A tyrosine on one of the target's β-strands is the landmark of this site, with its ring surrounded by both CDR2 and CDR3 of the starting nanobody. The target is Gem-associated protein 7 from Spizellomyces, possibly just one domain of it. Every structure and outcome here is a computer prediction, with no experimental check.

Target: MDITADLRGKLREQSLRFWLGITDRTPEASLHLYDRNVVTGKLRGTDSTAELFNIRDLKTPVGIYPEAQVRSGDVRYLTIEL

Starting nanobody: QVQLQESGGGLEQAGDSLRLSCAASGLTSSNYAMGWFRQAPGKEREFVAYINGGGSIMYYTNSVKGRFTISRDNAKNTVYLQMNSLKPEDTAVYYCARSRGGFALDDDSYYYYWGQGTQVTVSS

This is the structural model for those sequences.
């Protein structure tokens, strides 16, 4: 058995469990963008390629978007209230 | 003075795809939020999609979620609308619009500059 393939299988399972929990709880998150803007909202999940975060009630300097997508590559880091 | 020019409209069949472009001229910086709006005959202009100045945040009206994708190339001062799984209800003149800041909402009052529009017609 290829040990590398087995380890990748375990990491995929852990990632799926994490995102299933996020989808269920939709916790509040703060997304710190590279332009120093911080936006907050309820984290719903990510797309199948992990290129986008789906955020409910995204709060921005000009108002709230009920449903928004944030490009994951443009987020320096995020914090999640679990 | 900022000018916006839409292109890429045309006649398509239901289920087809089409990509709209919006080129901005008169700009040396491209950190402003952009939107796509559309107006069908006899209807008021409605919001379609939004992208912030940095290109990191996108928002869509419900009827186009999962079918349309907004994107931008700030080096080219161009915003795109990829329209997949077209429906006859998508028939409209599509306008791109630009705000005065890095963020805007889905109300046309947030957008200061407007293009002349490009016609998209979808037959069943």
């Amino acid at each position: 058995m290829d040990i590398t393939a087995d380890l990748r299988g375990k990491l995929r399972e852990q990632s799926l469990r994490f995102w299933l929990g996020i989808t269920d709880r939709t916790p509040e998150a703060s997304l710190h963008l590279y332009d120093r803007n911080v936006v907050t909202g309820k984290l719903r999940g990510t797309d199948s390629t992990a290129e986008l975060f789906n955020i409910r009630d995204l709060k921005t300097p000009v108002g709230i978007y009920p449903e928004a997508q944030v490009r994951s590559g443009d987020v320096r880091y995020l914090t999640i209230e679990l | 003075q900022v000018q916006l020019q839409e292109s890429g409209g045309g006649l398509e069949q239901a289920g087809d795809s089409l990509r709209l472009s919006c080129a901005a001229s008169g700009l040396t910086s491209s950190n402003y939020a952009m939107g796509w709006f559309r107006q069908a005959p006899g209807k008021e202009r409605e919001f379609v999609a939004y992208i912030n100045g940095g290109g990191s945040i996108m928002y869509y009206t419900n009827s186009v979620k999962g079918r349309f994708t907004i994107s931008r190339d700030n080096a080219k001062n161009t915003v795109y609308l990829q329209m997949n799984s077209l429906k006859p209800e998508d028939t409209a003149v599509y306008y791109c619009a630009r705000s005065r800041g890095g963020f805007a909402l889905d109300d046309d009052s947030y957008y200061y500059y407007w293009g002349q529009g490009t016609q998209v017609t979808v037959s069943s």

Numbering runs sequentially along each chain, without an antibody scheme, which makes that tyrosine target Y65. Each candidate is compared with the working design, meaning the best one so far.

I57L+A104V is much less likely to bind, by the model. The binder's I57 normally rests against target V39, L58, Y65 and V70, while the backbone of its A104 hydrogen-bonds to Y65. The candidate has no reliable pose. Leucine branches differently from isoleucine, and valine is bulkier than alanine, so either could spoil a close fit.

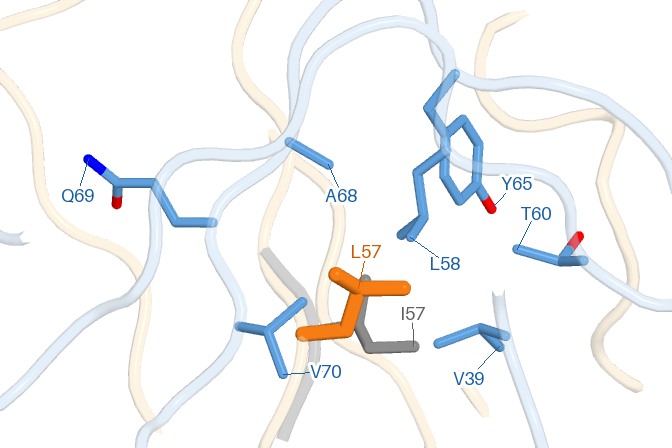
I57L overlaid on the earlier pose near target V39, L58, Y65 and V70, with the old side chain gray, the new one orange and the target blue. Dashes in these pictures mark polar contacts in a single prediction; the text follows the consensus of the predictions, so the two can differ.

G55N+L105Y ranks far lower, and the model cannot place it with confidence. Binder G55 only grazes target R71 and D74, whereas L105 lies on target V62, G63 and Y65. Losing glycine's flexibility could strain CDR2, or a polar ring could sit badly in the leucine's place.

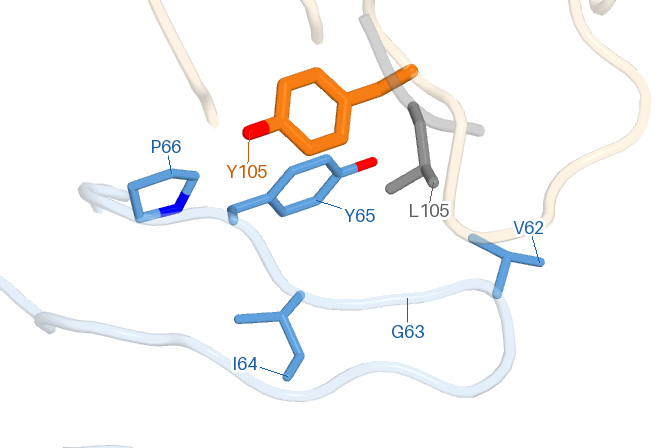
L105Y overlaid on the earlier pose beside target V62, G63 and Y65.

I57H is a poorer predicted binder, with no dependable pose. As a lone substitution, it shows that position 57 matters. Histidine is flat and polar, which probably suits the hydrophobic patch of target V39, L58, Y65 and V70 less well than isoleucine does.

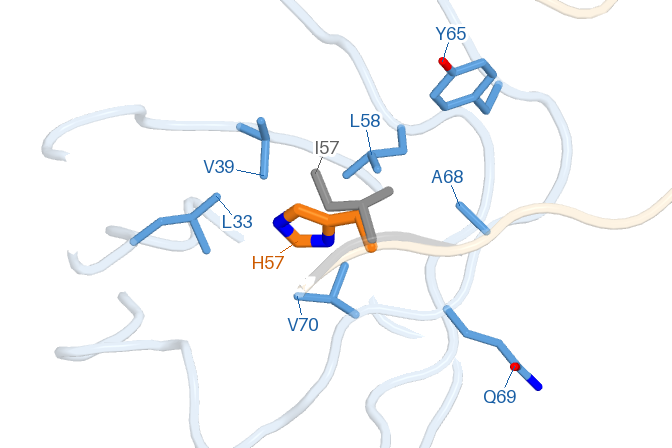
I57H overlaid on the earlier pose among target V39, L58, Y65 and V70.

Y59G+F103L is predicted to destabilize the complex. Binder Y59 covers target Y65, P66 and E67, and F103 covers target N37, T60, P61 and V62. The candidate removes both rings and has no well-defined pose. Lost packing is a plausible cause, though I can't divide it between the positions.

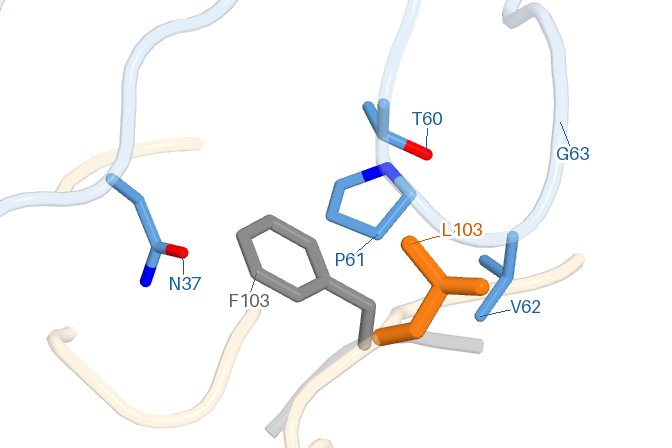
F103L overlaid on the earlier pose near target N37, T60, P61 and V62.

F103S ranks far lower on its own. Serine is small and polar, so it presumably cannot replace the ring's broad contact with target N37 and T60 through V62. The model no longer settles on a binding mode.

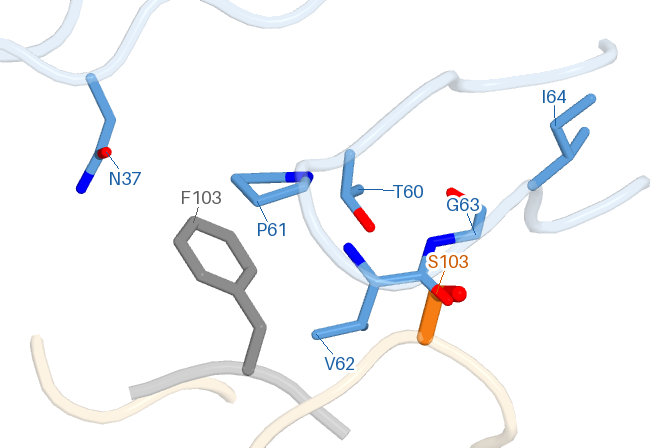
F103S overlaid on the earlier pose near target N37, T60, P61 and V62.

Y59F+A104T is expected to reduce affinity sharply, and its placement is uncertain. Phenylalanine keeps the ring that meets target Y65, P66 and E67, while threonine adds a branch right beside the backbone hydrogen bond to Y65. Given the earlier valine result, I suspect crowding at binder position 104, but neither substitution there appears alone.

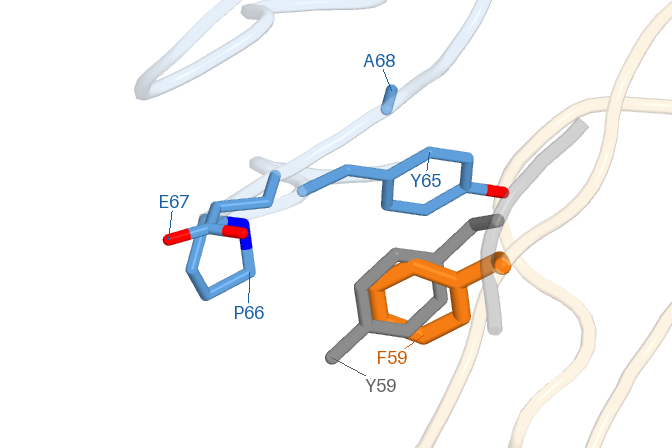
Y59F beside target Y65, P66 and E67.

With F103Y+Y111D, binding is much less likely, by the model, and no convincing pose emerges. The added hydroxyl may be hard to accommodate near target T60, P61 and V62. Binder Y111 makes no lasting target contact, but a charge in its place could disturb CDR3, so the cause remains open.

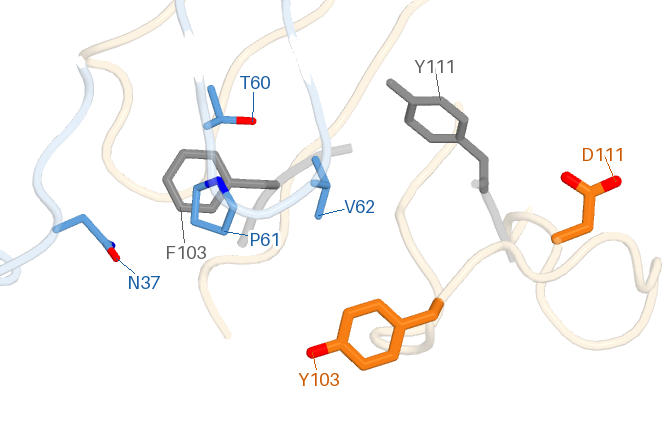
F103Y+Y111D overlaid on the earlier pose, with target N37, T60, P61 and V62.

S99G+G102Y is a better predicted binder and becomes the working design. Binder G102 has no steady contact with the target, whereas Y102 packs against target D35 and hydrogen-bonds to it. Tyrosine suits an aspartate because its hydroxyl can donate to a carboxylate. That contact is the likeliest explanation, although position 99, which stays off the target, may contribute through loop shape.

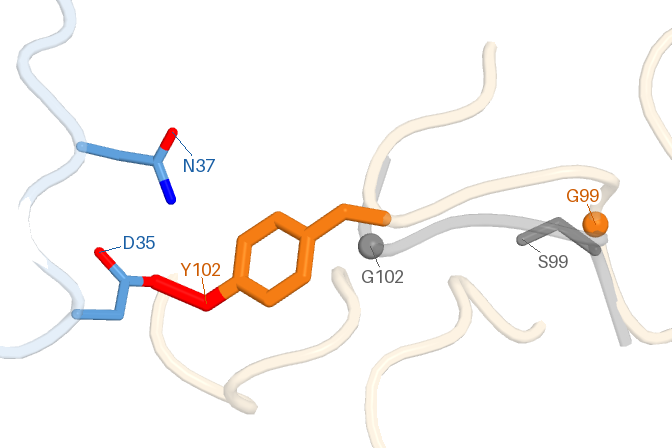
G102Y and S99G, with target D35 and N37.

F103G is predicted to destabilize the complex severely. Glycine leaves no side chain to cover target N37, T60, P61 and V62, and the pose becomes unreliable. Evidently the neighboring Y102 cannot compensate.

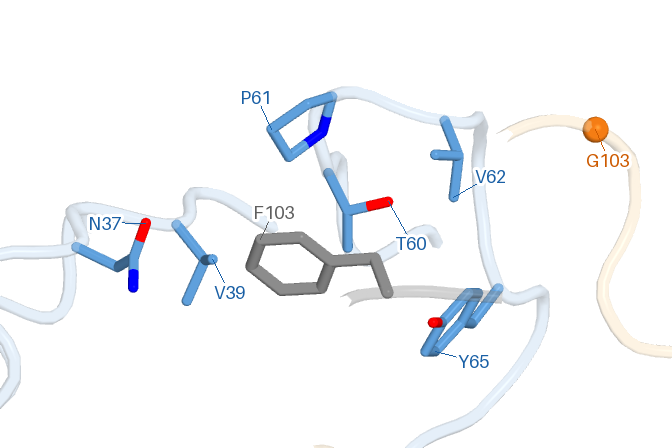
F103G overlaid on the earlier pose near target N37, T60, P61 and V62.

Y50A+F103S is a far poorer predicted binder, again without a trustworthy pose. Alanine likely gives up binder Y50's packing on target Y65, and serine removes the ring over target T60 through V62. Because F103S alone already costs so much, this says little about position 50.

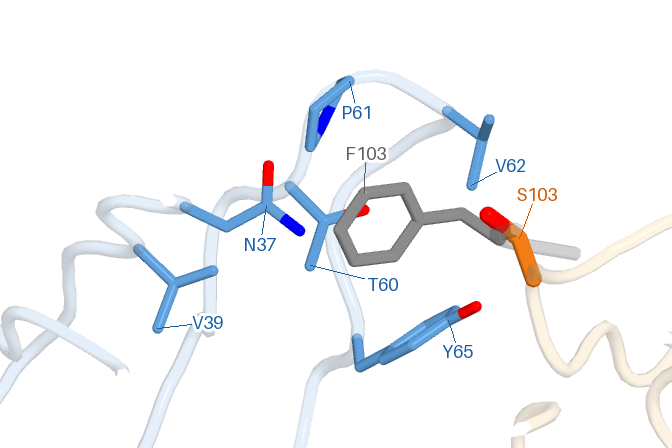
F103S near target N37, T60, P61 and V62.

S56F+M58L ranks lower. Binder positions 56 and 58 keep their backbone hydrogen bonds to target R71 and Q69, as is reasonable for bonds that use no side chain. F56 retains the contact with target D74 and adds packing on L33 and R71, but binder I57 loses touch with target V39. The new contacts may come at the price of a worse fit for that isoleucine.

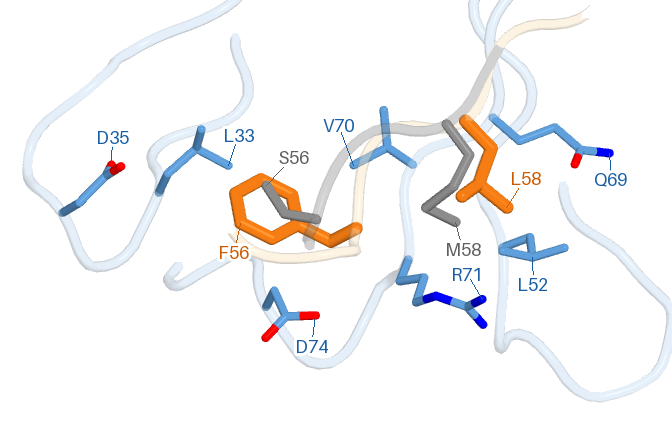
S56F+M58L with target L33, Q69, R71 and D74.

N31T+Y110S is expected to enhance affinity, and both substitutions are carried forward. Binder position 31, in CDR1, has no steady target contact before or after. In CDR3, Y110 just brushes target V62, and serine gives up even that. The contacts don't explain the gain.

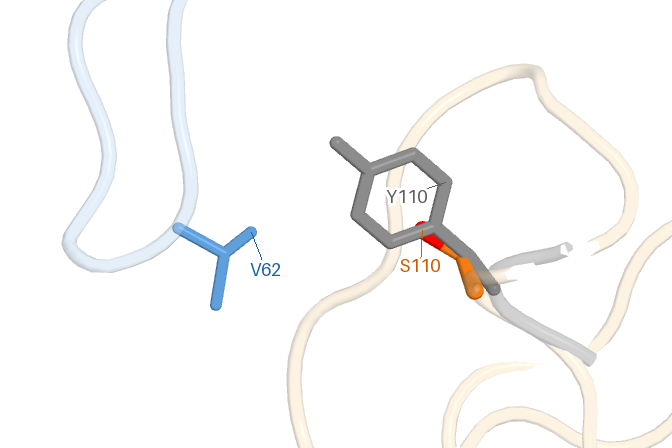
Y110S near target V62.

Y50L is predicted to stabilize the complex and joins the working design. Binder Y50 hydrogen-bonds to target Y65 in the starting nanobody, but by this stage it only packs against it. Leucine keeps that packing. My reading is that a smaller, nonpolar side chain fits better once the hydroxyl has no partner on the target.

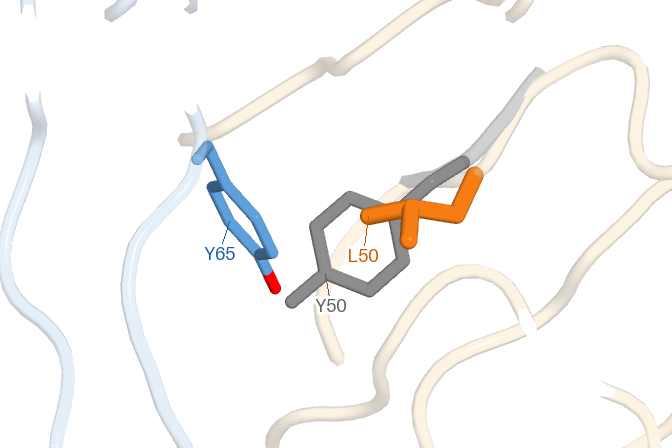
Y50L beside target Y65.

N52V+I57Q ranks far lower and cannot be positioned reliably. Binder N52 makes only a glancing contact with target D35, while glutamine at 57 would bring an amide into the patch of target V39, L58, Y65 and V70. The result agrees with I57H in suggesting that polarity is unwelcome there, though N52V may share the cost.

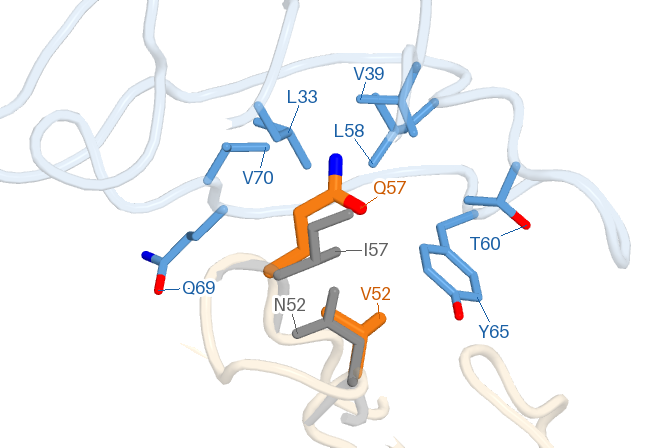
I57Q and N52V overlaid on the earlier pose, with target V39, L58, Y65 and V70.

M58Q+F103W is less likely to bind, by the model. Binder Q58 preserves the backbone hydrogen bond to target Q69. W103 keeps the phenylalanine's contacts and also reaches target V39, but binder Y102 stops packing on target D35. That loss may outweigh the larger ring's reach, and either substitution could be responsible.

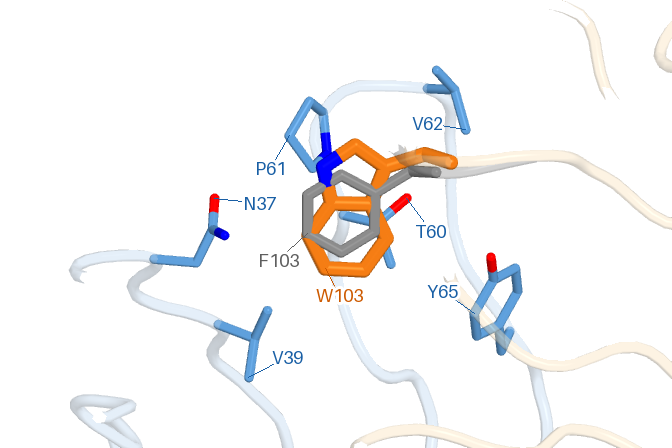
F103W with target N37, V39, T60, P61 and V62.

L105F leaves predicted affinity about the same, so the leucine stays. Binder L105 now lies on target V62 and G63, whereas phenylalanine shifts to G63, I64 and Y65. Meanwhile, binder I57 loses target V70 and binder Y59 loses target E67. This looks like an even trade, and it shows that a ring alone is tolerated at 105.

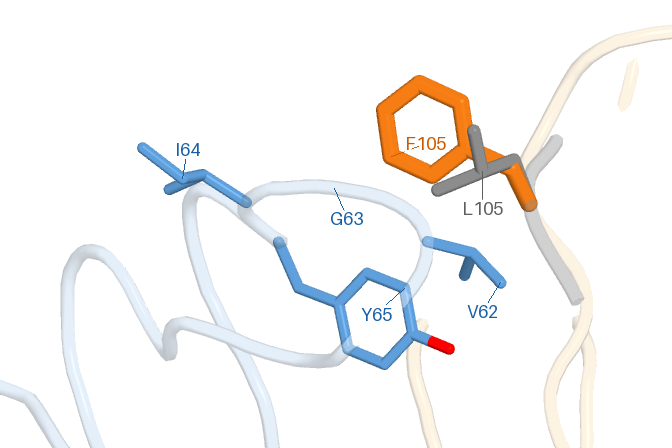
L105F beside target V62, G63, I64 and Y65.

T31N+F103W ranks about level with the working design and is not kept. Restoring asparagine at binder position 31 creates no target contact. W103 again adds target V39 to the phenylalanine's footprint, while binder Y59 loses target E67. Tryptophan thus seems acceptable, which casts suspicion on M58Q in the earlier pair without proving it responsible.

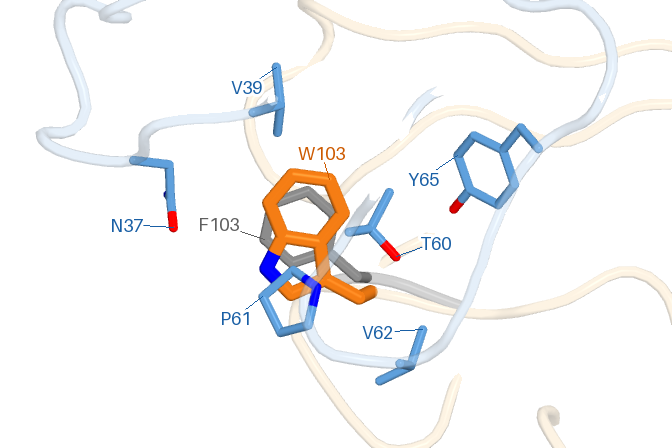
F103W near target N37, V39, T60, P61 and V62.

The best design overall carries N31T+Y50L+S99G+G102Y+Y110S. It is a far better predicted binder than the starting nanobody, and its interface is modelled with confidence.

Final nanobody: QVQLQESGGGLEQAGDSLRLSCAASGLTSSTYAMGWFRQAPGKEREFVALINGGGSIMYYTNSVKGRFTISRDNAKNTVYLQMNSLKPEDTAVYYCARGRGYFALDDDSSYYYWGQGTQVTVSS

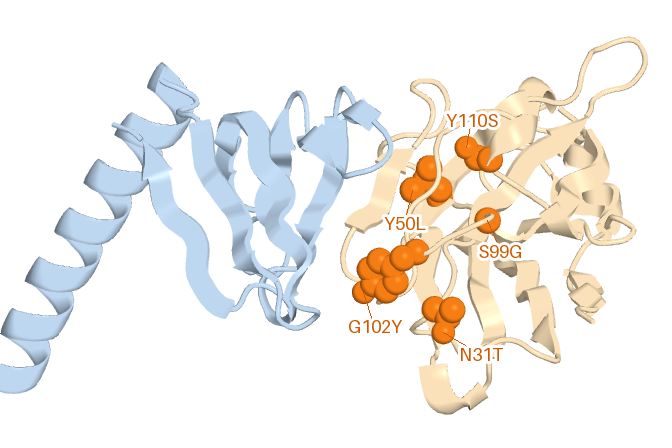
The whole final complex, with the target pale blue, the binder pale orange and the side chains that differ from the start as orange spheres.

For this target, the predictions favor two hydrophobic anchors on the binder. One is isoleucine at 57, against target V39, L58, Y65 and V70. The other is a large, nonpolar aromatic at 103, over target N37 and T60 through V62, where phenylalanine suffices and tryptophan seems tolerated. Around target Y65, they favor leucine at binder position 50, with Y59 and the small A104 left in place. Leucine and phenylalanine do about equally well at 105. Tyrosine at 102 adds a hydrogen bond to target D35, and the backbone at binder positions 56 and 58 should stay paired with target R71 and Q69.

The predictions argue most clearly against a polar residue at binder position 57 or a small one at 103. Branched side chains at 104, tyrosine at 103 or 105, and phenylalanine at 56 are also suspect, though each appears only alongside another substitution. Extra bulk deserves caution too, because in these models a larger side chain often gains a contact while another binder residue loses one.